Redesigning a minibinder against a TlpA family protein disulfide reductase

The target is a TlpA family protein disulfide reductase from Sphingobacteriaceae, and the sequence used may be only one domain of it. Proteins of this family share the thioredoxin fold and carry out thiol-disulfide chemistry through a Cys-X-X-Cys motif, here Cys80 to Cys83.

Target sequence: MKTNALLTFIILTSIVSSCGDAHKTQQFSESGPINYTTSQNASPDQQTPDFQLPTPEGKMVKLSDFRGKYVLLDFWASWCLPCREENPHLVKNYQSFKDKNFTILGISLDNNRDSWIQAIIKDQLNWTQVSDLKGWYGEVATQYRIQSIPASFLLDPSGKIIAQDLRGDDLNRFLEKILK

The starting design is a minibinder of 94 residues.

Starting design: EDRYYMFSFEPMQKLFEKKTREELIEEFREKYGDELSDEDLEDVEKFIEELYDAEDEEDYQKAMEELANYKENYASSSGALRKLFRLLYELINQ

The two are predicted to dock like this:
């Protein structure tokens, strides 16, 4: 097809640009409620609700303690097969970016403390980990309307959601663009 | 694509109100039966039965935790479970 590829590309990009804007900081900063029904859609410009949960050692951690850093909120569980499959990719991304003003906050939907801790150790999830051990009905999972996992939210240093549900190479490419 | 998810009880319960286990098994076999061994199909059917047999959220959560423990014992089935949860995602979002 020997159509003018530049004009065709511009028209196609314009048609798709409403979806593509979901990956830019300006679109993620726009207002709207957090919508968890499709984990691929960010609710723009709403600051994420704060929360406080204990680490395995019982230290209370607030989400607001991470202001000033990029934070990936990672909703997972030891019993969650696709979460366990993603964990090696998260480890790679953590090692690549932890020194570039980035961290991960793991929020577990485990009900059993020993299973939670064993999975942290086995999967080498050496970042801040929290849970109330109440599964799907934990306060934070309910507040964020988590109905499926894995689910994730990338927050900028001001605490605004700038991406949702980045996994594997998509997470790596996004972090490469925004972190130096 | 290759992405799959594990779900809370509520969306699964709503799906089970619309589809019988036999209908779900048949739909899975129609979509993926030619791609999977008989052993994989039997494993998926067993998992579907366990999910439908859950009487409450506690039973459902136990079934989901048992799936995690099957990974080492059902390594050939991990691709089949991925396909099952992909189908469940599609059906839940209809």

Nothing here was measured at the bench: the structures, the contacts and the rankings are all computed predictions.

The starting design touches the target with two main elements. The first is the loop at binder residues 3 to 8. Arg3 forms a salt bridge with target Asp170 and lies close to target Arg167, a like charge. Tyr4 packs against target Leu81, Pro82 and Glu85 and hydrogen-bonds to Glu85, while Tyr5 rests on Ser148 and Arg167. Met6 covers the target's Trp79 to Pro82 stretch, and Met6 and Ser8 pair backbone to backbone with target Ile149 and Gln147. The second element is binder helix 4, where Gln61, Met64, Glu65 and Ala68 all lie against target Trp79 and Glu57 reaches Tyr137. At the edge, binder Arg82 in helix 5 forms a salt bridge with target Glu85.

Each trial alters the reference, meaning the highest-ranked design so far. A variant becomes the new reference only if it ranks higher.

1. Trial 1 makes the substitution p.Tyr5His in the binder's N-terminal loop. The variant ranks far lower than the reference, so the starting design stays in place. Tyr5 had packed on target Ser148 and Arg167. With His5 the model no longer settles on a trustworthy placement, so there are no new contacts to read. A likely reason is that histidine's smaller, more polar ring is a poor replacement for tyrosine's broad aromatic face.

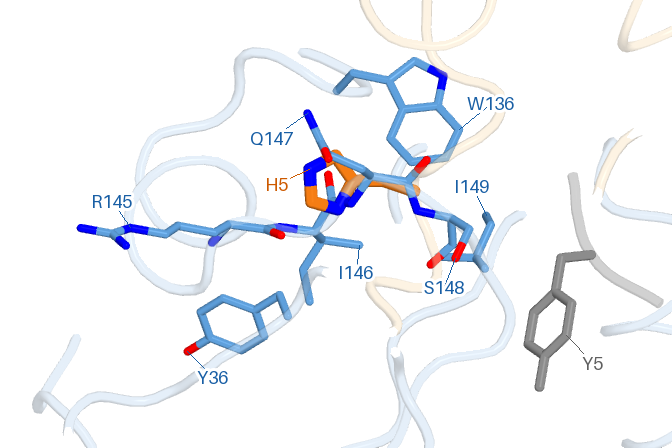
p.Tyr5His, with the old side chain in gray, the new one in orange and target residues, including Gln147, Ser148 and Ile149, in blue. In every panel, a dashed line is a polar contact in that particular model; a bond that most other predictions lack is treated as absent in the text.

2. Trial 2 combines p.Glu57Leu/p.Gln61Asn, both on helix 4. This pair ranks higher and becomes the new reference. Glu57 had hydrogen-bonded to target Tyr137 and packed on it; Leu57 packs on both Trp136 and Tyr137. Gln61 had packed on Trp79 and hydrogen-bonded to Trp136. The side chain of Asn61 instead hydrogen-bonds to the backbone of target Lys134 and Trp136, and its own backbone hydrogen-bonds to Asn111. The binder also shifts: Tyr5 leaves Arg167 for Ile149 and Pro150, and Tyr60 now packs on Trp136. A nonpolar leucine plausibly suits the aromatic pair at Trp136 and Tyr137, but the two substitutions were never separated, so neither can be credited alone.

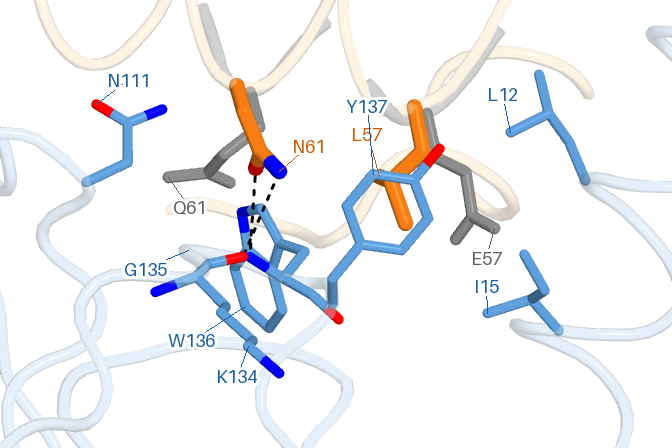
p.Glu57Leu/p.Gln61Asn beside target Asn111, Lys134, Gly135, Trp136 and Tyr137.

3. Trial 3 tests p.Tyr4Leu, in the loop. It ranks lower, and the reference is unchanged. Tyr4 packs on target Pro82 and Glu85 and hydrogen-bonds to Glu85. Leu4 keeps the contact with Pro82 but loses both contacts with Glu85, although its backbone now hydrogen-bonds to Arg167. Nearby, Tyr5 gives up Ile149 and Pro150, and Met6 gives up Leu81. The probable cost is that leucine has no polar group to offer Glu85.

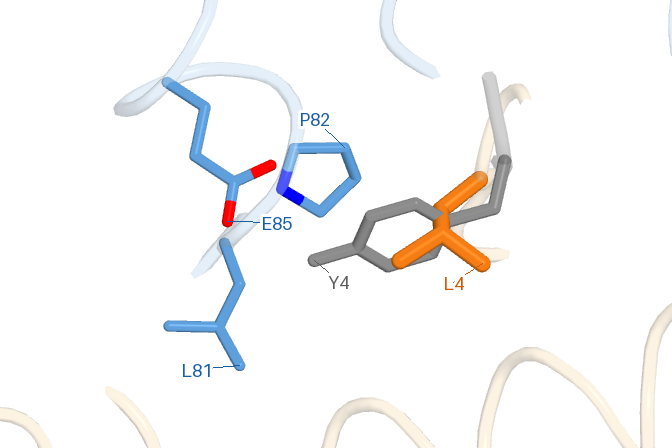
p.Tyr4Leu beside target Leu81, Pro82 and Glu85.

4. Trial 4 joins p.Arg3Pro/p.Met6Val, two loop positions. Together they rank lower, and the reference carries on as before. Arg3 had formed a salt bridge with target Asp170, hydrogen-bonded to the backbone of Asp165 and packed on Arg167; Pro3 retains only a faint contact with Arg167. Val6 still packs on Trp79, Cys80 and Pro82 and keeps its backbone pairing with Ile149, but no longer reaches Leu81. Proline's lack of charge may explain part of the drop, since Asp170 loses its partner, though the share owed to each substitution is unknown.

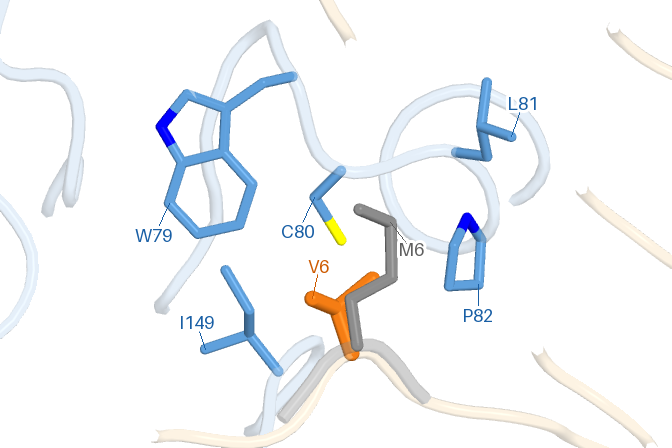
p.Met6Val, from the double variant, beside target Trp79, Cys80, Leu81, Pro82 and Ile149.

5. Trial 5 pairs a loop position with one on helix 4, as p.Arg3Tyr/p.Glu65Ser. The variant ranks lower; the reference is kept. Tyr3 still packs on target Arg167 and hydrogen-bonds to its backbone, but the salt bridge with Asp170 is gone. Glu65 had hydrogen-bonded to Trp79 and to the backbone of Asn111, despite lying near the like-charged Asp110. Ser65 makes only slight contact with Trp79 and Asn111, probably because its side chain is so short. The two losses arrive together and cannot be weighed separately.

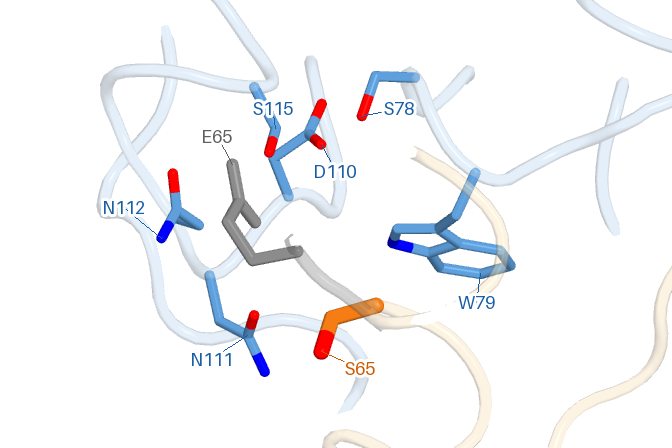
p.Glu65Ser, from the double variant, beside target Trp79, Asp110, Asn111 and Asn112.

6. Trial 6 makes p.Phe7Pro, in the middle of the binding loop. It ranks about level with the reference, which is not replaced. Phe7 packs on target Ser148, while Pro7 has only weak contact with Trp136, Gln147 and Ser148. Next to it, Tyr4 picks up Leu81 as Met6 lets it go. The level ranking suggests that the phenylalanine ring contributes little here.

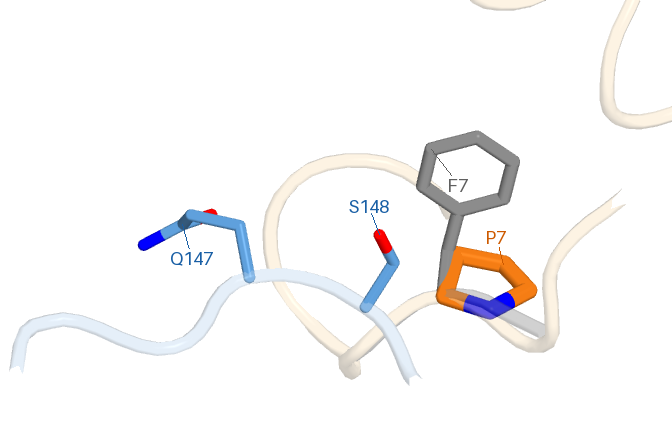
p.Phe7Pro beside target Gln147 and Ser148.

7. Trial 7 returns to the same position with p.Phe7Asp. This one ranks far lower, leaving the reference as it was. The packing of Phe7 on target Ser148 is replaced by nothing that can be read, because the model gives no reliable position for the variant. Proline at this site also lacks the ring yet holds level, so the negative charge of aspartate is a likelier culprit than the missing phenylalanine.

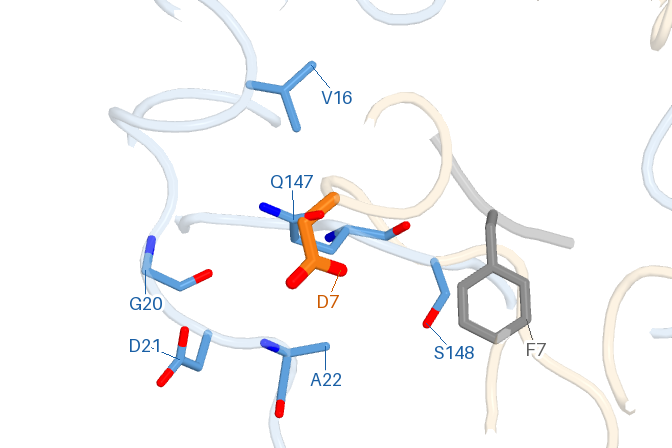
p.Phe7Asp beside target Ala22, Gln147 and Ser148.

8. Trial 8 applies p.Met6Asn/p.Ser8Gly, again in the loop. The double variant ranks lower, and the reference holds. Asn6 still packs on target Trp79 and Cys80 and keeps the backbone pairing with Ile149, but loses Leu81 and Pro82. Gly8 keeps its backbone pairing with Gln147, yet has no side chain to hydrogen-bond to that residue's backbone or to pack on Trp136. The binder shifts, and Tyr5 moves from Ile149 and Pro150 back to Arg167. Replacing a nonpolar side chain with a polar one beside Leu81 and Pro82 is a plausible part of the cost, but the two effects are not separated.

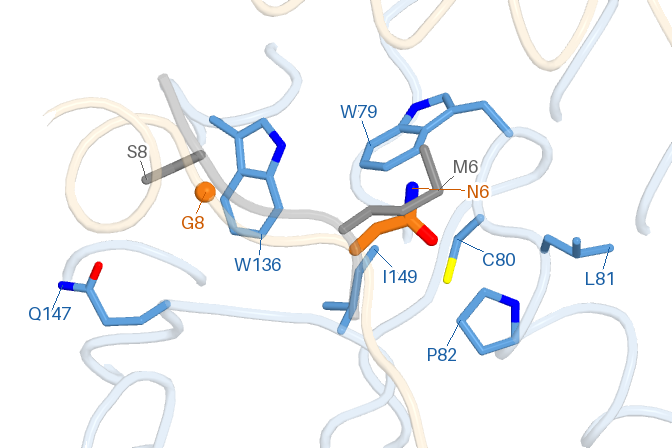
p.Met6Asn/p.Ser8Gly beside target Trp79, Leu81, Pro82, Gln147 and Ile149.

9. Trial 9 combines p.Tyr5Arg/p.Glu55Asp. It ranks far lower, so the reference remains. In the reference Tyr5 packs on target Ser148, Ile149 and Pro150, whereas Glu55, in a loop, has no lasting contact with the target. The variant has no dependable modelled placement. Exchanging an aromatic ring for a charged chain beside Ile149 and Pro150 may well be the problem, in keeping with the result for His5, although p.Glu55Asp was not tested on its own.

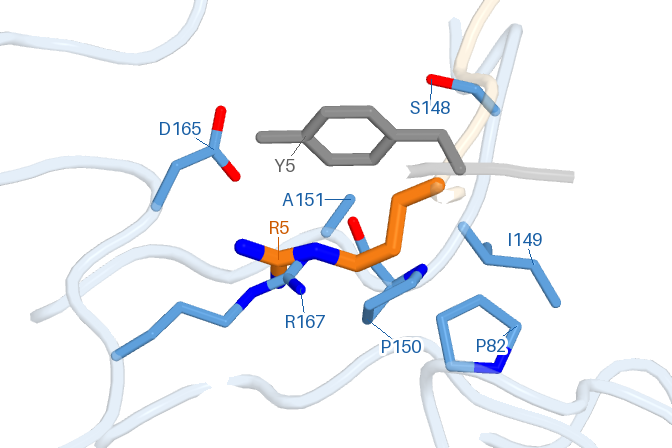
p.Tyr5Arg, from the double variant, beside target Ser148, Ile149, Pro150 and Arg167.

10. Trial 10 brings together p.Tyr4Phe/p.Asn61Arg. The result ranks far lower, and the reference does not change. Phe4 packs on target Leu81, Pro82 and Glu85 but has lost the hydrogen bond to Glu85. Arg61 packs only on Asn111, without the hydrogen bonds that Asn61 makes to the backbone of Lys134 and Trp136. The pose shifts too, and Leu57 comes away from Trp136. Arginine is probably too large for the place asparagine occupies, but the blame cannot be divided between the two positions.

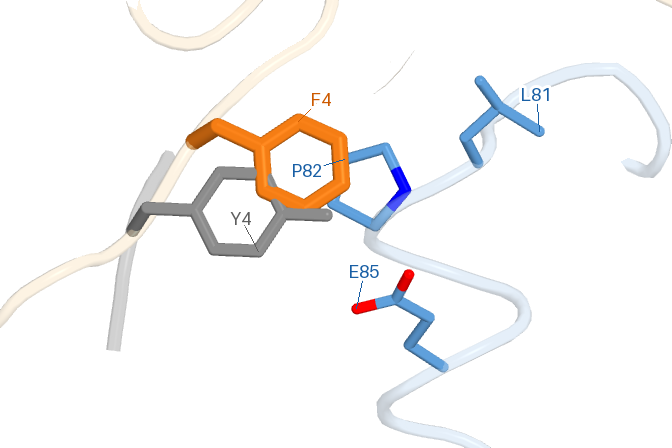
p.Tyr4Phe, from the double variant, beside target Leu81, Pro82 and Glu85.

11. Trial 11 makes p.Glu72Ser, in the loop after helix 4. It ranks lower, and the reference stands. Neither Glu72 nor Ser72 holds a steady contact with the target. Elsewhere, Tyr5 loses Ile149 and Pro150, and the backbone hydrogen bond from Asn61 to Asn111 disappears. The direct contacts do not explain why a change at this position should have that effect.

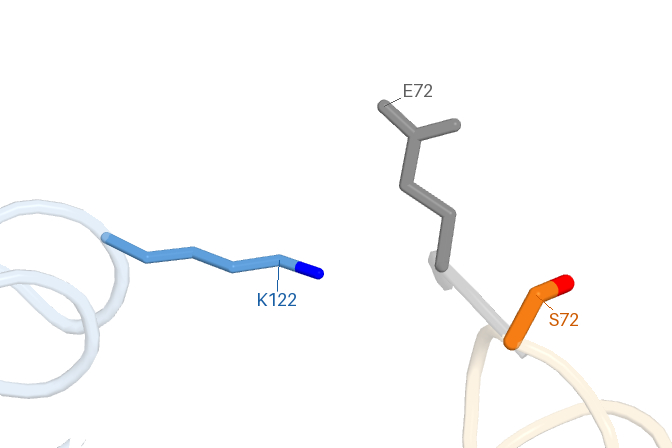
p.Glu72Ser, with target Lys122 the only nearby residue drawn.

12. Trial 12 tests p.Glu65Gln, on helix 4. It ranks higher and becomes the new reference. Glu65 had hydrogen-bonded to target Trp79 and to the backbone of Asn111, with Asp110 close by. Gln65 gives up the hydrogen bond to Trp79 but keeps the one to the Asn111 backbone, adds others to Ser78 and Asp110, and still packs on Trp79, Asn111 and Asn112. Arg3 also gains a hydrogen bond to the backbone of Arg167. The gain probably comes from removing a negative charge next to Asp110 while keeping a polar side chain of similar size.

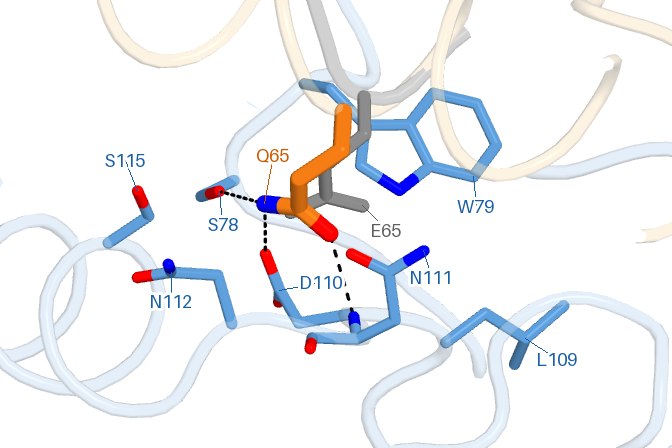
p.Glu65Gln beside target Ser78, Trp79, Asp110, Asn111 and Asn112.

13. Trial 13 introduces p.Ala68His, further along helix 4. The variant ranks about level, so the reference is retained. Ala68 packs on target Ser78 and Trp79. His68 keeps those contacts, packs also on Ser115 and Gln118, and hydrogen-bonds to Ser78 and Gln118. With a shift in pose, Glu72 forms salt bridges with target Arg84 and Lys122. These added contacts bring no predicted gain, and nothing in the modelled interface shows what offsets them.

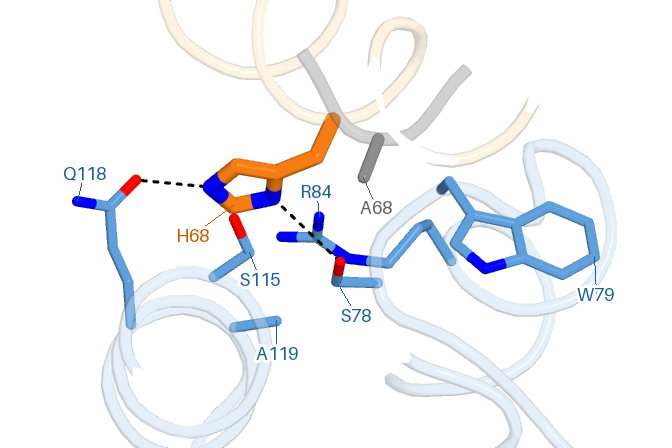
p.Ala68His beside target Ser78, Trp79, Ser115 and Gln118.

14. Trial 14 combines p.Met6Val/p.Met64Leu. It ranks far lower; the reference is untouched. Val6 again loses target Leu81 while keeping Trp79, Cys80, Pro82 and the backbone pairing with Ile149. Leu64 packs on Trp79 just as Met64 did. The pose shifts, costing Arg3 its hydrogen bond to the Arg167 backbone and Asn61 its hydrogen bond to the Lys134 backbone. Valine's smaller size may account for the lost reach to Leu81, but these modest changes hardly explain so large a fall.

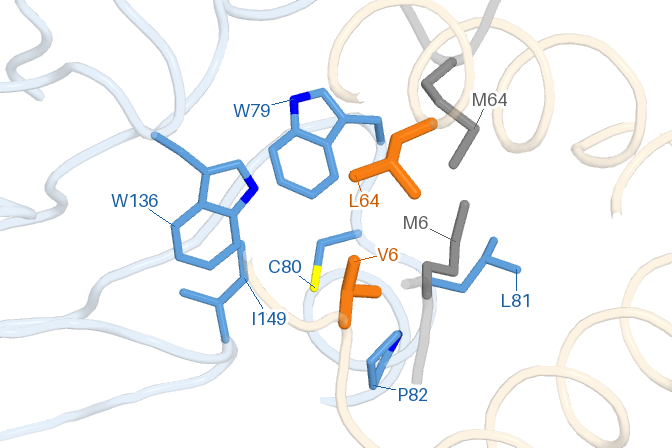
p.Met6Val/p.Met64Leu beside target Trp79, Cys80, Leu81, Pro82 and Ile149.

15. Trial 15 makes p.Gln13Lys, on helix 1 and away from the interface. It ranks far lower, and the reference stays. Residue 13 has no steady contact with the target before or after. The pose nevertheless shifts: Arg3 loses its hydrogen bond to the Arg167 backbone, Tyr5 loses Pro150 and Asn61 loses the Lys134 backbone. The contacts show what accompanies the fall, not what causes it.

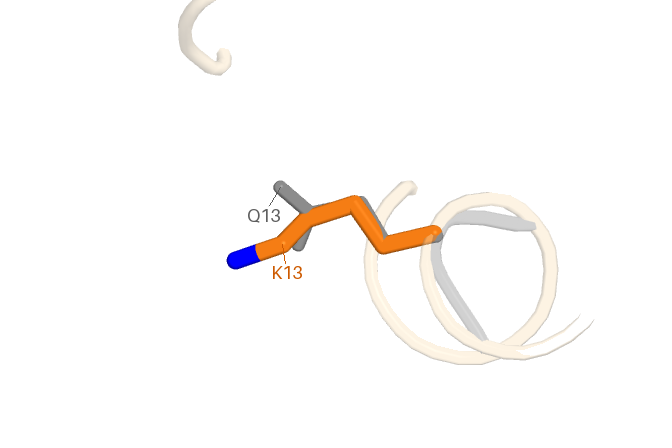
p.Gln13Lys, with no target residue close enough to be drawn.

The highest-ranked design overall is the one from trial 12. It carries Leu57, Asn61 and Gln65 and ranks higher than the starting design.

Final design: EDRYYMFSFEPMQKLFEKKTREELIEEFREKYGDELSDEDLEDVEKFIEELYDAEDLEDYNKAMQELANYKENYASSSGALRKLFRLLYELINQ

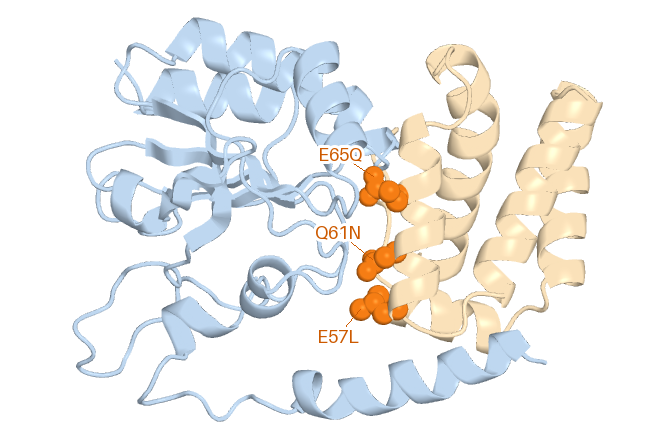
The whole final complex, target in pale blue and binder in pale orange, with the side chains that differ from the start as orange spheres.

What this target wants from a binder

The predictions favor a loop that pairs with target Gln147 and Ile149 and a helix that lies over Trp79 and Trp136. In the loop, position 5 favors tyrosine: histidine alone falls far, as does arginine in a double variant. Position 4 favors a tyrosine that can both pack on Pro82 and hydrogen-bond to Glu85. Position 6 appears to favor methionine, and position 3 an arginine facing Asp170, though every variant at these two sites came with a second substitution. Position 7 tolerates proline but not aspartate, so a negative charge is best avoided there.

On the helix, position 65 gives the clearest lesson: a neutral, polar glutamine is favored over glutamate beside Asp110, while serine, tested only in a pair, looks too short. Leucine at 57 and asparagine at 61 are favored as a pair, and arginine at 61 fared badly alongside another change. Position 68 accepts alanine or histidine with little difference.

Two cautions remain. More contacts do not guarantee a higher ranking, as His68 shows. Positions that do not touch the target, such as Gln13 and Glu72, can still matter to the prediction, so they are safer left alone unless a change there is tested by itself.